The target is a WGR domain-containing protein from Nitrincola.

Target sequence: MLLRWQNDNQYFTIRVYRDLMGDLILTQSWGDCSSDDSEFTHTLLSSFEEAETIVAKWRLILLRRGFYEHPSDSE

Starting binder sequence: SESERAARIAARFLRRQGSAEVAERLDSIHRAASRGLSPDEIREVMARTSRLMSETMQRADRAREPRRGEAYERANLVLWRIFLALQARLQ

Predicted complex (target, then binder):
């Protein structure tokens, strides 16, 4: 799963992958669209349902902050 | 080991995407982390790992092709696990 948001000058992403060790990892990254700098965090998830809860929360937060969500190829 | 296998696979994906220099840095960090290290050496390898984690995340975020972005994300996750393992050795 890869979700992308941006506004005029900032971006935010959420990635959810099961890594080669079998763990489900949620990765959040963000930064300035014009800069090479980015920040990120990794979160170990117990289930994909937990990922969906976090994603739903961020969709609301980012919408309120004026971000738009990119169309996704992953379904 | 699973850790060694994961590092080799991540490096292979990077090479397939034309990022041999990142793959070599990942391999070098994994080899350094696999040795017995003093606490100062552990901190030094952690700093190298952290820098490559930042670079791989930046490249994953900027990649236009999904497979290239995935290669950098996988490498970032391997480096994150190496970082955590090194950090645990200091405690």
């Amino acid at each position: 799963m890869l979700l992308r948001w941006q506004n005029d000058n900032q971006y935010f992403t959420i990635r959810v992958y099961r890594d080669l060790m079998g763990d489900l990892i949620l990765t959040q990254s963000w930064g300035d669209c014009s800069s090479d700098d980015s920040e990120f965090t990794h979160t170990l998830l117990s289930s994909f349902e937990e990922a969906e809860t976090i994603v739903a929360k961020w969709r609301l937060i980012l919408l309120r902050r004026g971000f738009y969500e990119h169309p996704s190829d992953s379904e | 080991s699973e850790s060694e296998r994961a590092a080799r696979i991540a490096a292979r994906f990077l090479r397939r995407q034309g990022s041999a220099e990142v793959a070599e840095r990942l391999d070098s960090i994994h080899r350094a982390a696999s040795r017995g290290l003093s606490p100062d050496e552990i901190r030094e390898v952690m700093a190298r790992t952290s820098r490559l984690m930042s670079e791989t995340m930046q490249r994953a975020d900027r990649a236009r092709e999904p497979r290239r972005g995935e290669a950098y994300e996988r490498a970032n996750l391997v480096l994150w696990r190496i970082f955590l393992a090194l950090q645990a050795r200091l405690q």

All structures and binding effects here are computed, not measured.

## Design 1

M57R, Q58R and W80R put three arginines into the binder. On helix 3, Met57 lies against the target's Thr27, Ser29 and Phe40, and Gln58 hydrogen-bonds to its Asp36 backbone. On helix 4, Trp80 covers target Ile25 and His42. Predicted affinity worsens sharply, and no reliable pose emerges. Replacing two hydrophobic contacts with charges is the likely cause, so the starting binder stays.

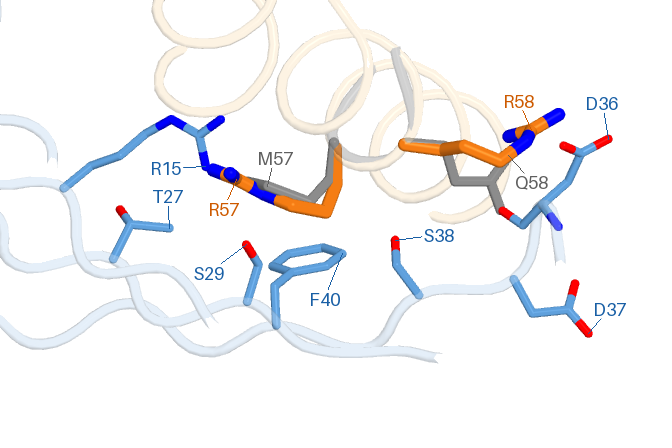
M57R and Q58R overlaid on the earlier pose near target Thr27, Ser29, Asp36 and Phe40, with old side chains gray, new ones orange and target residues blue. These views use one predicted model apiece and draw its polar contacts as dashes; the text follows the consensus of the predictions, so the two can differ.

## Design 2

Q58R, beside target Asp36, now comes with F13G, which removes a helix 1 ring that has no lasting target contact. The modeled complex is stabilized, making this the best design so far. Arg58 keeps the glutamine's packing and backbone hydrogen bond, and Gly13 gains no partner, so the contacts do not explain the improvement.

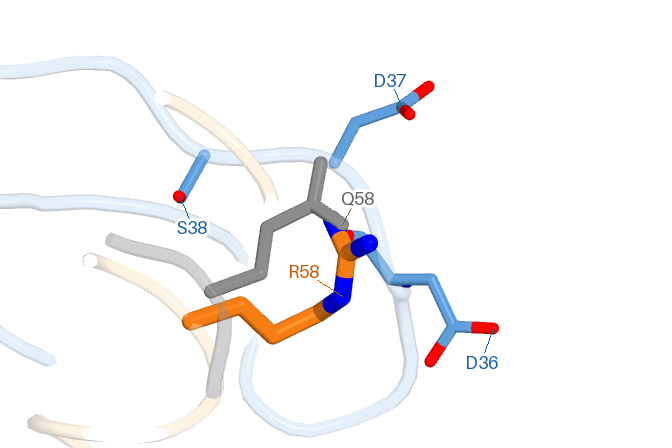
Q58R beside target Asp36, Asp37 and Ser38.

## Design 3

N76S shortens the helix 4 asparagine that hydrogen-bonds to target His42. Predicted binding strength shrinks greatly, leaving no dependable pose, and Asn76 stays. Serine can hydrogen-bond too, but probably cannot reach the histidine.

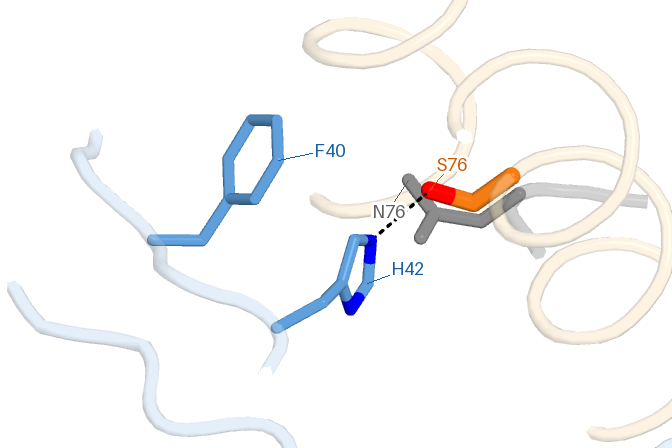
N76S near target Phe40 and His42.

## Design 4

R74Q replaces a helix 4 arginine that hydrogen-bonds to target Tyr17 and leans on Leu20. The computed association is favored over the best design so far, and the mutation is kept. Gln74 still touches target Leu20 and now hydrogen-bonds to the backbone of Arg18 and Leu20. An amide suits exposed backbone, which may outweigh losses elsewhere, including binder Glu73's salt bridge to target Arg15.

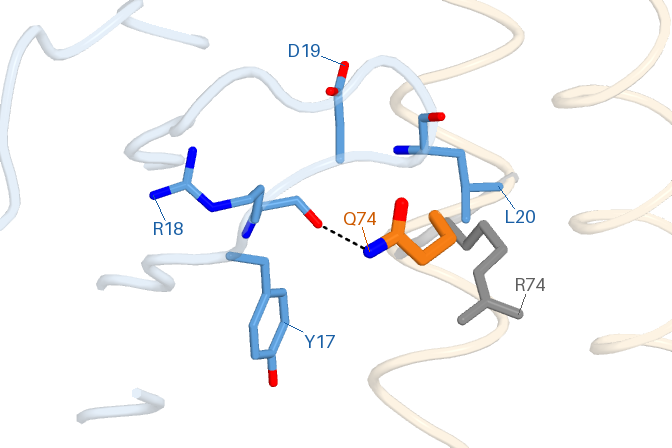
R74Q alongside target Tyr17, Arg18 and Leu20.

## Design 5

A10I enlarges a helix 1 alanine that grazes target Leu20, while Q74F replaces the amide bonded to the target backbone. Predicted affinity worsens, and neither is kept. Ile10 does settle against Leu20, but Phe74 only brushes target Tyr17, Arg18 and Asp19. The missing backbone bonds probably cost more than the added packing returns.

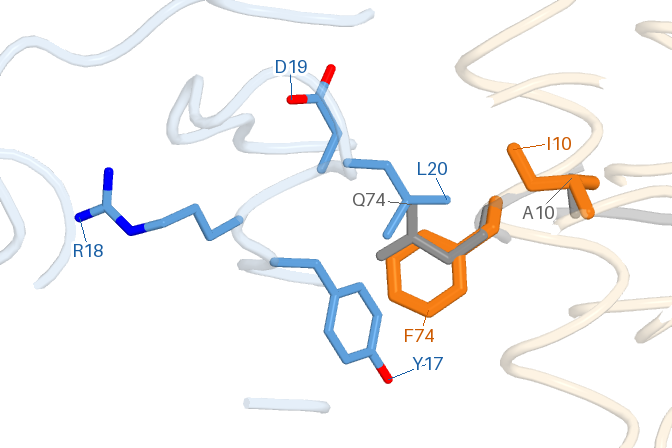
Q74F and A10I around target Tyr17 through Leu20.

## Design 6

E73F replaces a helix 4 glutamate that lies against target Arg15, Tyr17 and Thr27, hydrogen-bonding to the last. Q74R swaps the backbone-binding glutamine back to arginine. The modeled complex is strongly stabilized, and both carry forward. Phe73 covers the same target residues without the hydrogen bond, and Arg74 returns to Tyr17. Since glutamine beat arginine in design 4, the ring is the likelier contributor, perhaps because a flat face suits arginine and tyrosine neighbors.

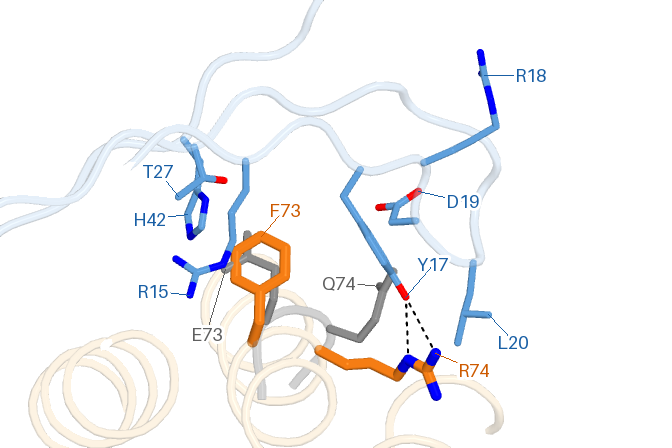
E73F and Q74R with target Arg15, Tyr17, Leu20 and Thr27.

## Design 7

E2R and A11L alter helix 1, where Glu2 skims target Met21 and Ala11 has no regular partner. M53Q replaces a helix 3 methionine resting on target Phe40. Predicted binding strength falls steeply, with no credible pose, and all are dropped. A polar amide may cover Phe40 poorly, though the effects cannot be separated.

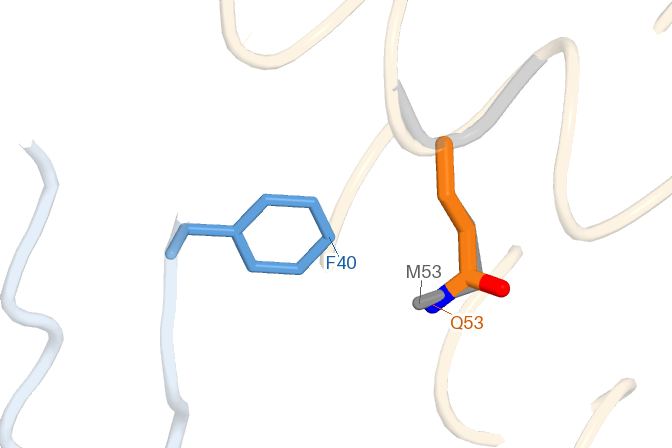
M53Q overlaid on the earlier pose beside target Phe40.

## Design 8

R58V changes only the helix 3 arginine lying against target Asp36. The computed association is heavily disfavored relative to the best design so far, and the binder's placement becomes uncertain. Short, branched valine probably offers this acidic loop less reach and polarity, and it also suits helices poorly. Arg58 stays.

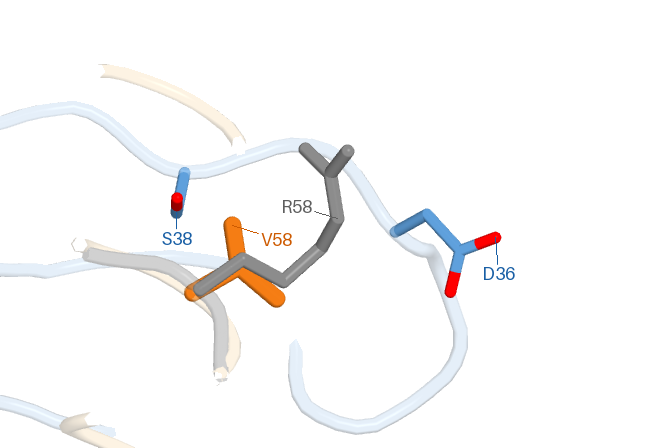
R58V overlaid on the earlier pose near target Asp36 and Ser38.

## Design 9

R58L, F73V and L77F come together. Arg58 touches target Asp36, Phe73 covers target Arg15, Tyr17 and Thr27, and Leu77 on helix 4 sits among target Tyr17, Ile25 and His42. Predicted affinity worsens greatly, so none is kept. Leu58 still meets Asp36, but Val73 loses Thr27 and Phe77 trades Tyr17 for Asp19. Salt bridges from binder Asp61 and Arg81 to target Arg15 and Asp19, respectively, also disappear, suggesting that the altered side-chain sizes shift the fit.

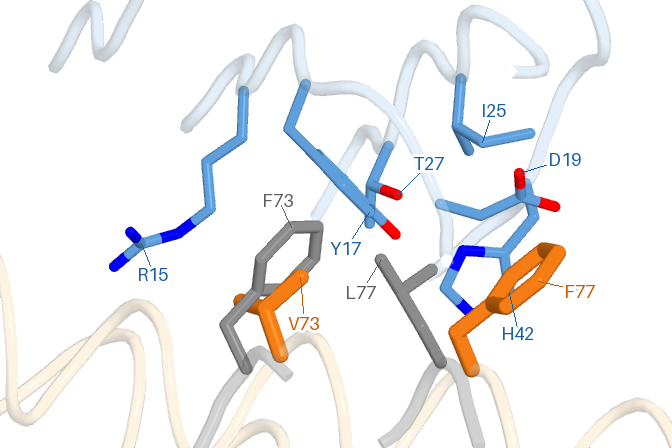
L77F and F73V among target Arg15, Tyr17, Ile25 and His42.

## Design 10

F73H changes the ring over target Arg15, Tyr17 and Thr27, and R74Q replaces the arginine bonded to Tyr17. R81K alters a helix 4 residue that pairs with target Asp19 and Asp23 and touches Met21. The modeled complex is stabilized, giving a new best design so far. His73 lies on Arg15 and hydrogen-bonds to Thr27, Gln74 regains its backbone bonds, and Lys81 keeps both salt bridges. Histidine may combine phenylalanine's flatness with glutamate's hydrogen bond, though R74Q could also account for the gain.

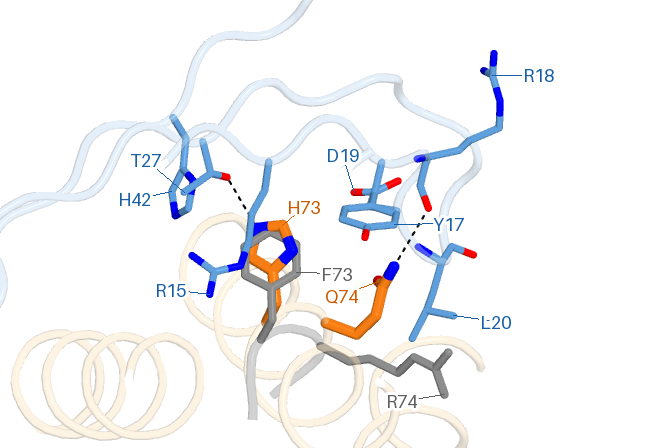
F73H and R74Q with target Arg15, Arg18, Leu20 and Thr27.

## Design 11

Q74R replaces the amide bonded to the target's Arg18 and Leu20 backbone, and W80R the ring on its Ile25 and His42. Predicted binding strength shrinks drastically, no trustworthy pose remains, and both are dropped. Earlier designs accommodate Arg74, so suspicion falls on losing the tryptophan's broad nonpolar surface.

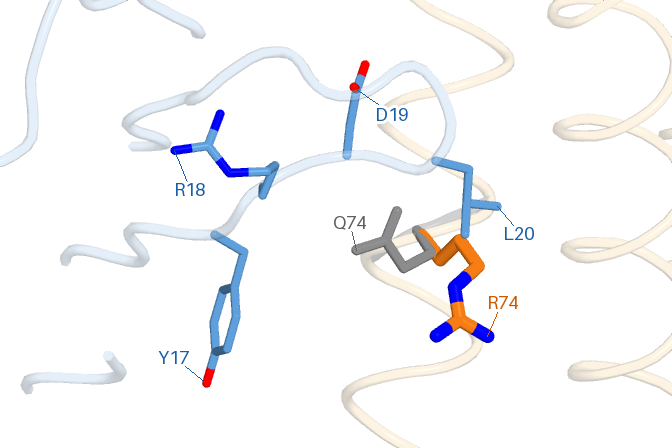
Q74R overlaid on the earlier pose near target Tyr17 through Leu20.

## Design 12

I9Y changes a helix 1 contact with target Leu20, H73Q the ring on target Arg15 and Thr27, and N76L the partner of target His42. The computed association is strongly disfavored, and the best design so far stands. Tyr9 still touches Leu20 and Gln73 still bonds to Thr27, while Leu76 only rests against Phe40 and His42. Losing the His42 hydrogen bond is a plausible cause, as in design 3, although binder Asp61 also leaves target Tyr11.

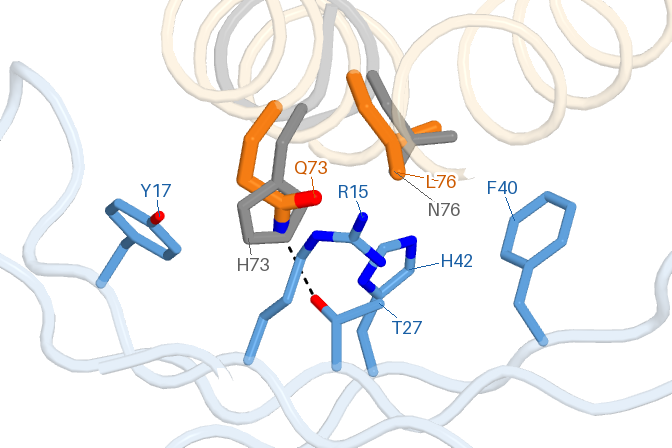
H73Q and N76L near target Arg15, Thr27, Phe40 and His42.

## Design 13

A60I and R62T alter helix 3. The Ala60 backbone hydrogen-bonds to target Arg15, while Arg62 bonds to the target's Ser35 backbone and pairs with its Asp36. Predicted affinity worsens markedly, and neither is kept. Ile60 presses on Arg15 without the hydrogen bond, and Thr62 makes no lasting contact. Threonine presumably lacks the length and charge to hold the acidic loop.

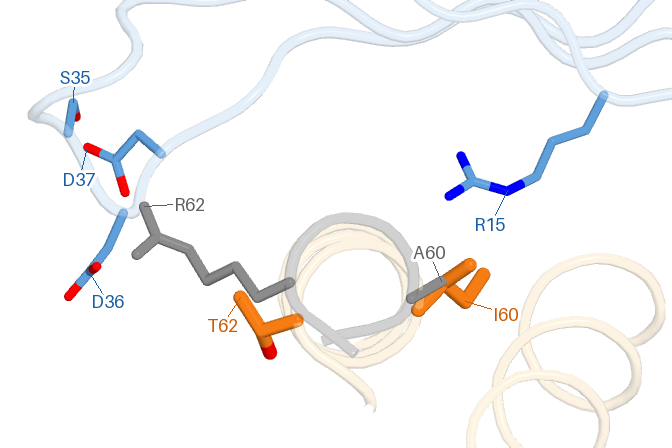
R62T and A60I near target Arg15, Ser35 and Asp36.

## Design 14

A60W enlarges the alanine bonded to target Arg15, and Q74M removes the amide that holds the target backbone. The modeled complex is severely destabilized, so both are dropped. Met74 keeps only its packing against target Leu20. Trp60 covers target Arg15 and Thr27, while binder Met57 loses Thr27 and Ser29, suggesting that the bulky ring crowds out its neighbor.

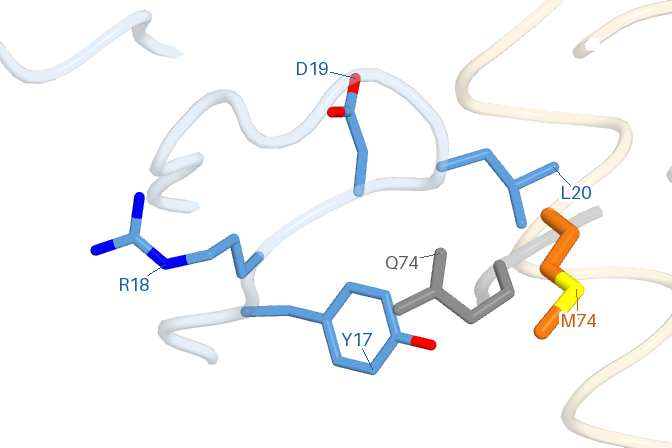
Q74M beside target Tyr17 through Leu20.

## Design 15

A6F changes a helix 1 contact with target Leu20, M57H the methionine spanning target Thr27, Ser29 and Phe40, and N76T the partner of target His42. Predicted binding strength shrinks greatly, and none carries forward. Phe6 adds target Met21, His57 keeps Phe40 and bonds to Ser38, and Thr76 scarcely reaches His42. Extra helix 1 packing apparently cannot offset the contacts lost on the target's strands.

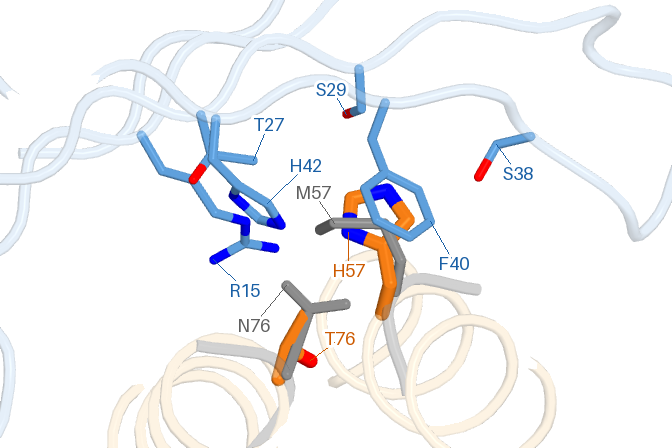
M57H and N76T with target Thr27, Ser38, Phe40 and His42.

## Design 16

M53W enlarges the residue on target Phe40, while W80N shrinks the one on target Ile25 and His42. The computed association falls far behind the best design so far, with no convincing pose, and both are discarded. Losing Trp80 is again a suspect, but a tryptophan at binder position 53 might also be too bulky.

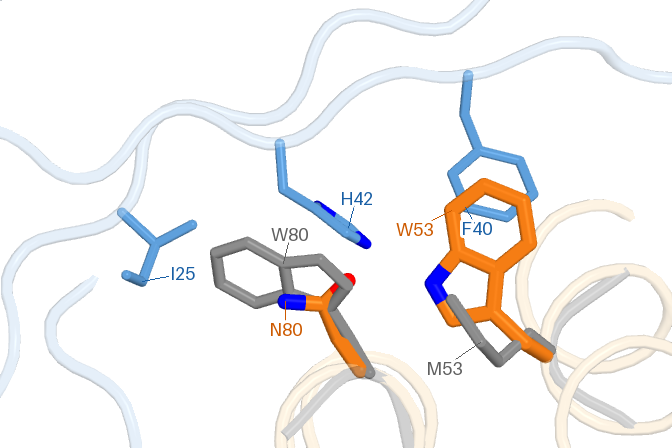
W80N and M53W overlaid on the earlier pose near target Ile25, Phe40 and His42.

## Design 17

S54V replaces a helix 3 serine that just brushes target Phe40. Predicted affinity is roughly maintained, and Ser54 stays. Valine makes equally slight contact, so its added hydrophobic surface probably goes unused.

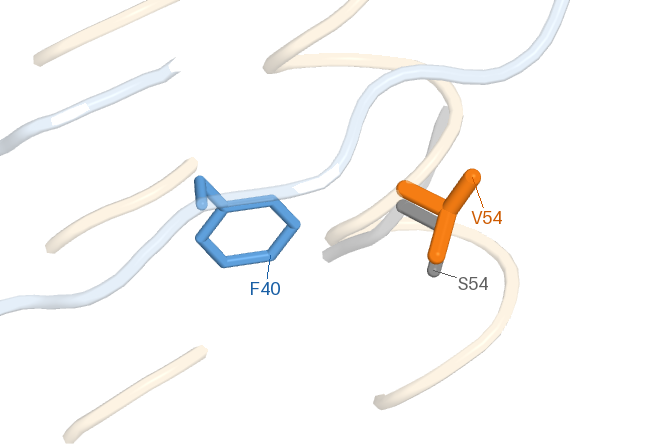
S54V beside target Phe40.

## Design 18

L77H replaces the helix 4 leucine nestled among target Asp19, Ile25 and His42. The modeled complex is greatly destabilized and has no reliable pose, so Leu77 stays. A rigid, polar ring is probably costly to bury against Ile25.

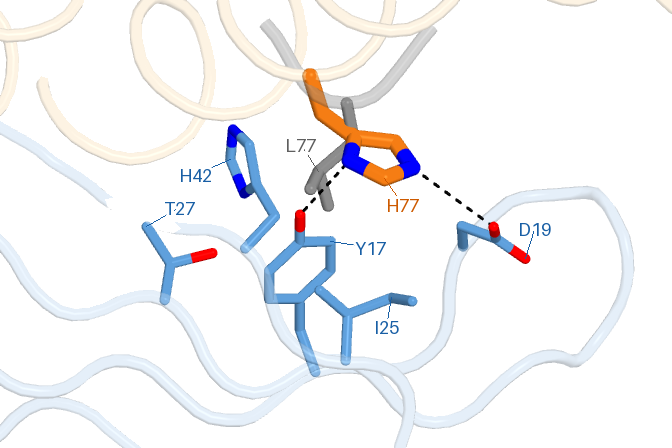
L77H among target Asp19, Ile25 and His42.

## What the target wants

Design 10 is the best overall. It differs from the start by F13G, Q58R, E73H, R74Q and R81K, and is predicted to bind far better, with a confidently modeled interface.

Final binder sequence: SESERAARIAARGLRRQGSAEVAERLDSIHRAASRGLSPDEIREVMARTSRLMSETMRRADRAREPRRGEAYHQANLVLWKIFLALQARLQ

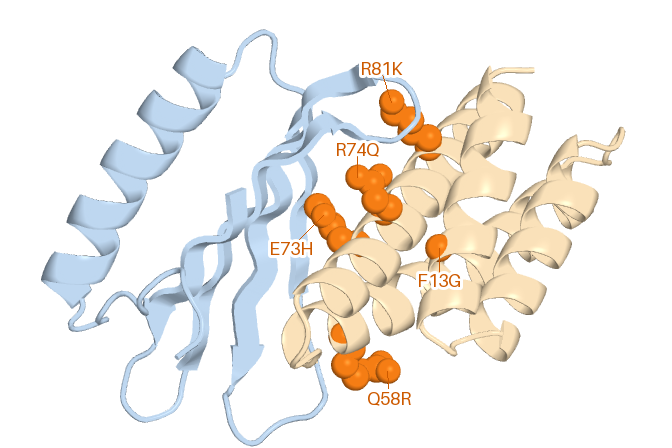
The whole final complex, with the target pale blue, the binder pale orange and side chains that differ from the start as orange spheres.

The predictions favor hydrophobic cover for the target's strands, supplied by binder helices 3 and 4: Met53 and Met57 on target Phe40, and Leu77 and Trp80 on target Ile25 and His42. Of these, only Leu77 is tested alone. Nearby, they favor amides, with binder Asn76 reaching target His42 and Gln74 bonding to the target's Arg18 and Leu20 backbone. The leading designs also place a flat ring at binder position 73, over target Arg15 and Thr27.

Around this center, the favored models match charges. Binder Arg58 and Arg62 meet target Asp36, Lys81 pairs with target Asp19 and Asp23, and Asp61 pairs with target Arg15 beside a small Ala60. The predictions disfavor variants with polar replacements in the hydrophobic patch, bulk at binder position 60, a short side chain at 62, aliphatic residues at 58, nonpolar ones at 74, or no amide at 76. Larger helix 1 side chains near target Leu20 rescue none of the designs that carry them.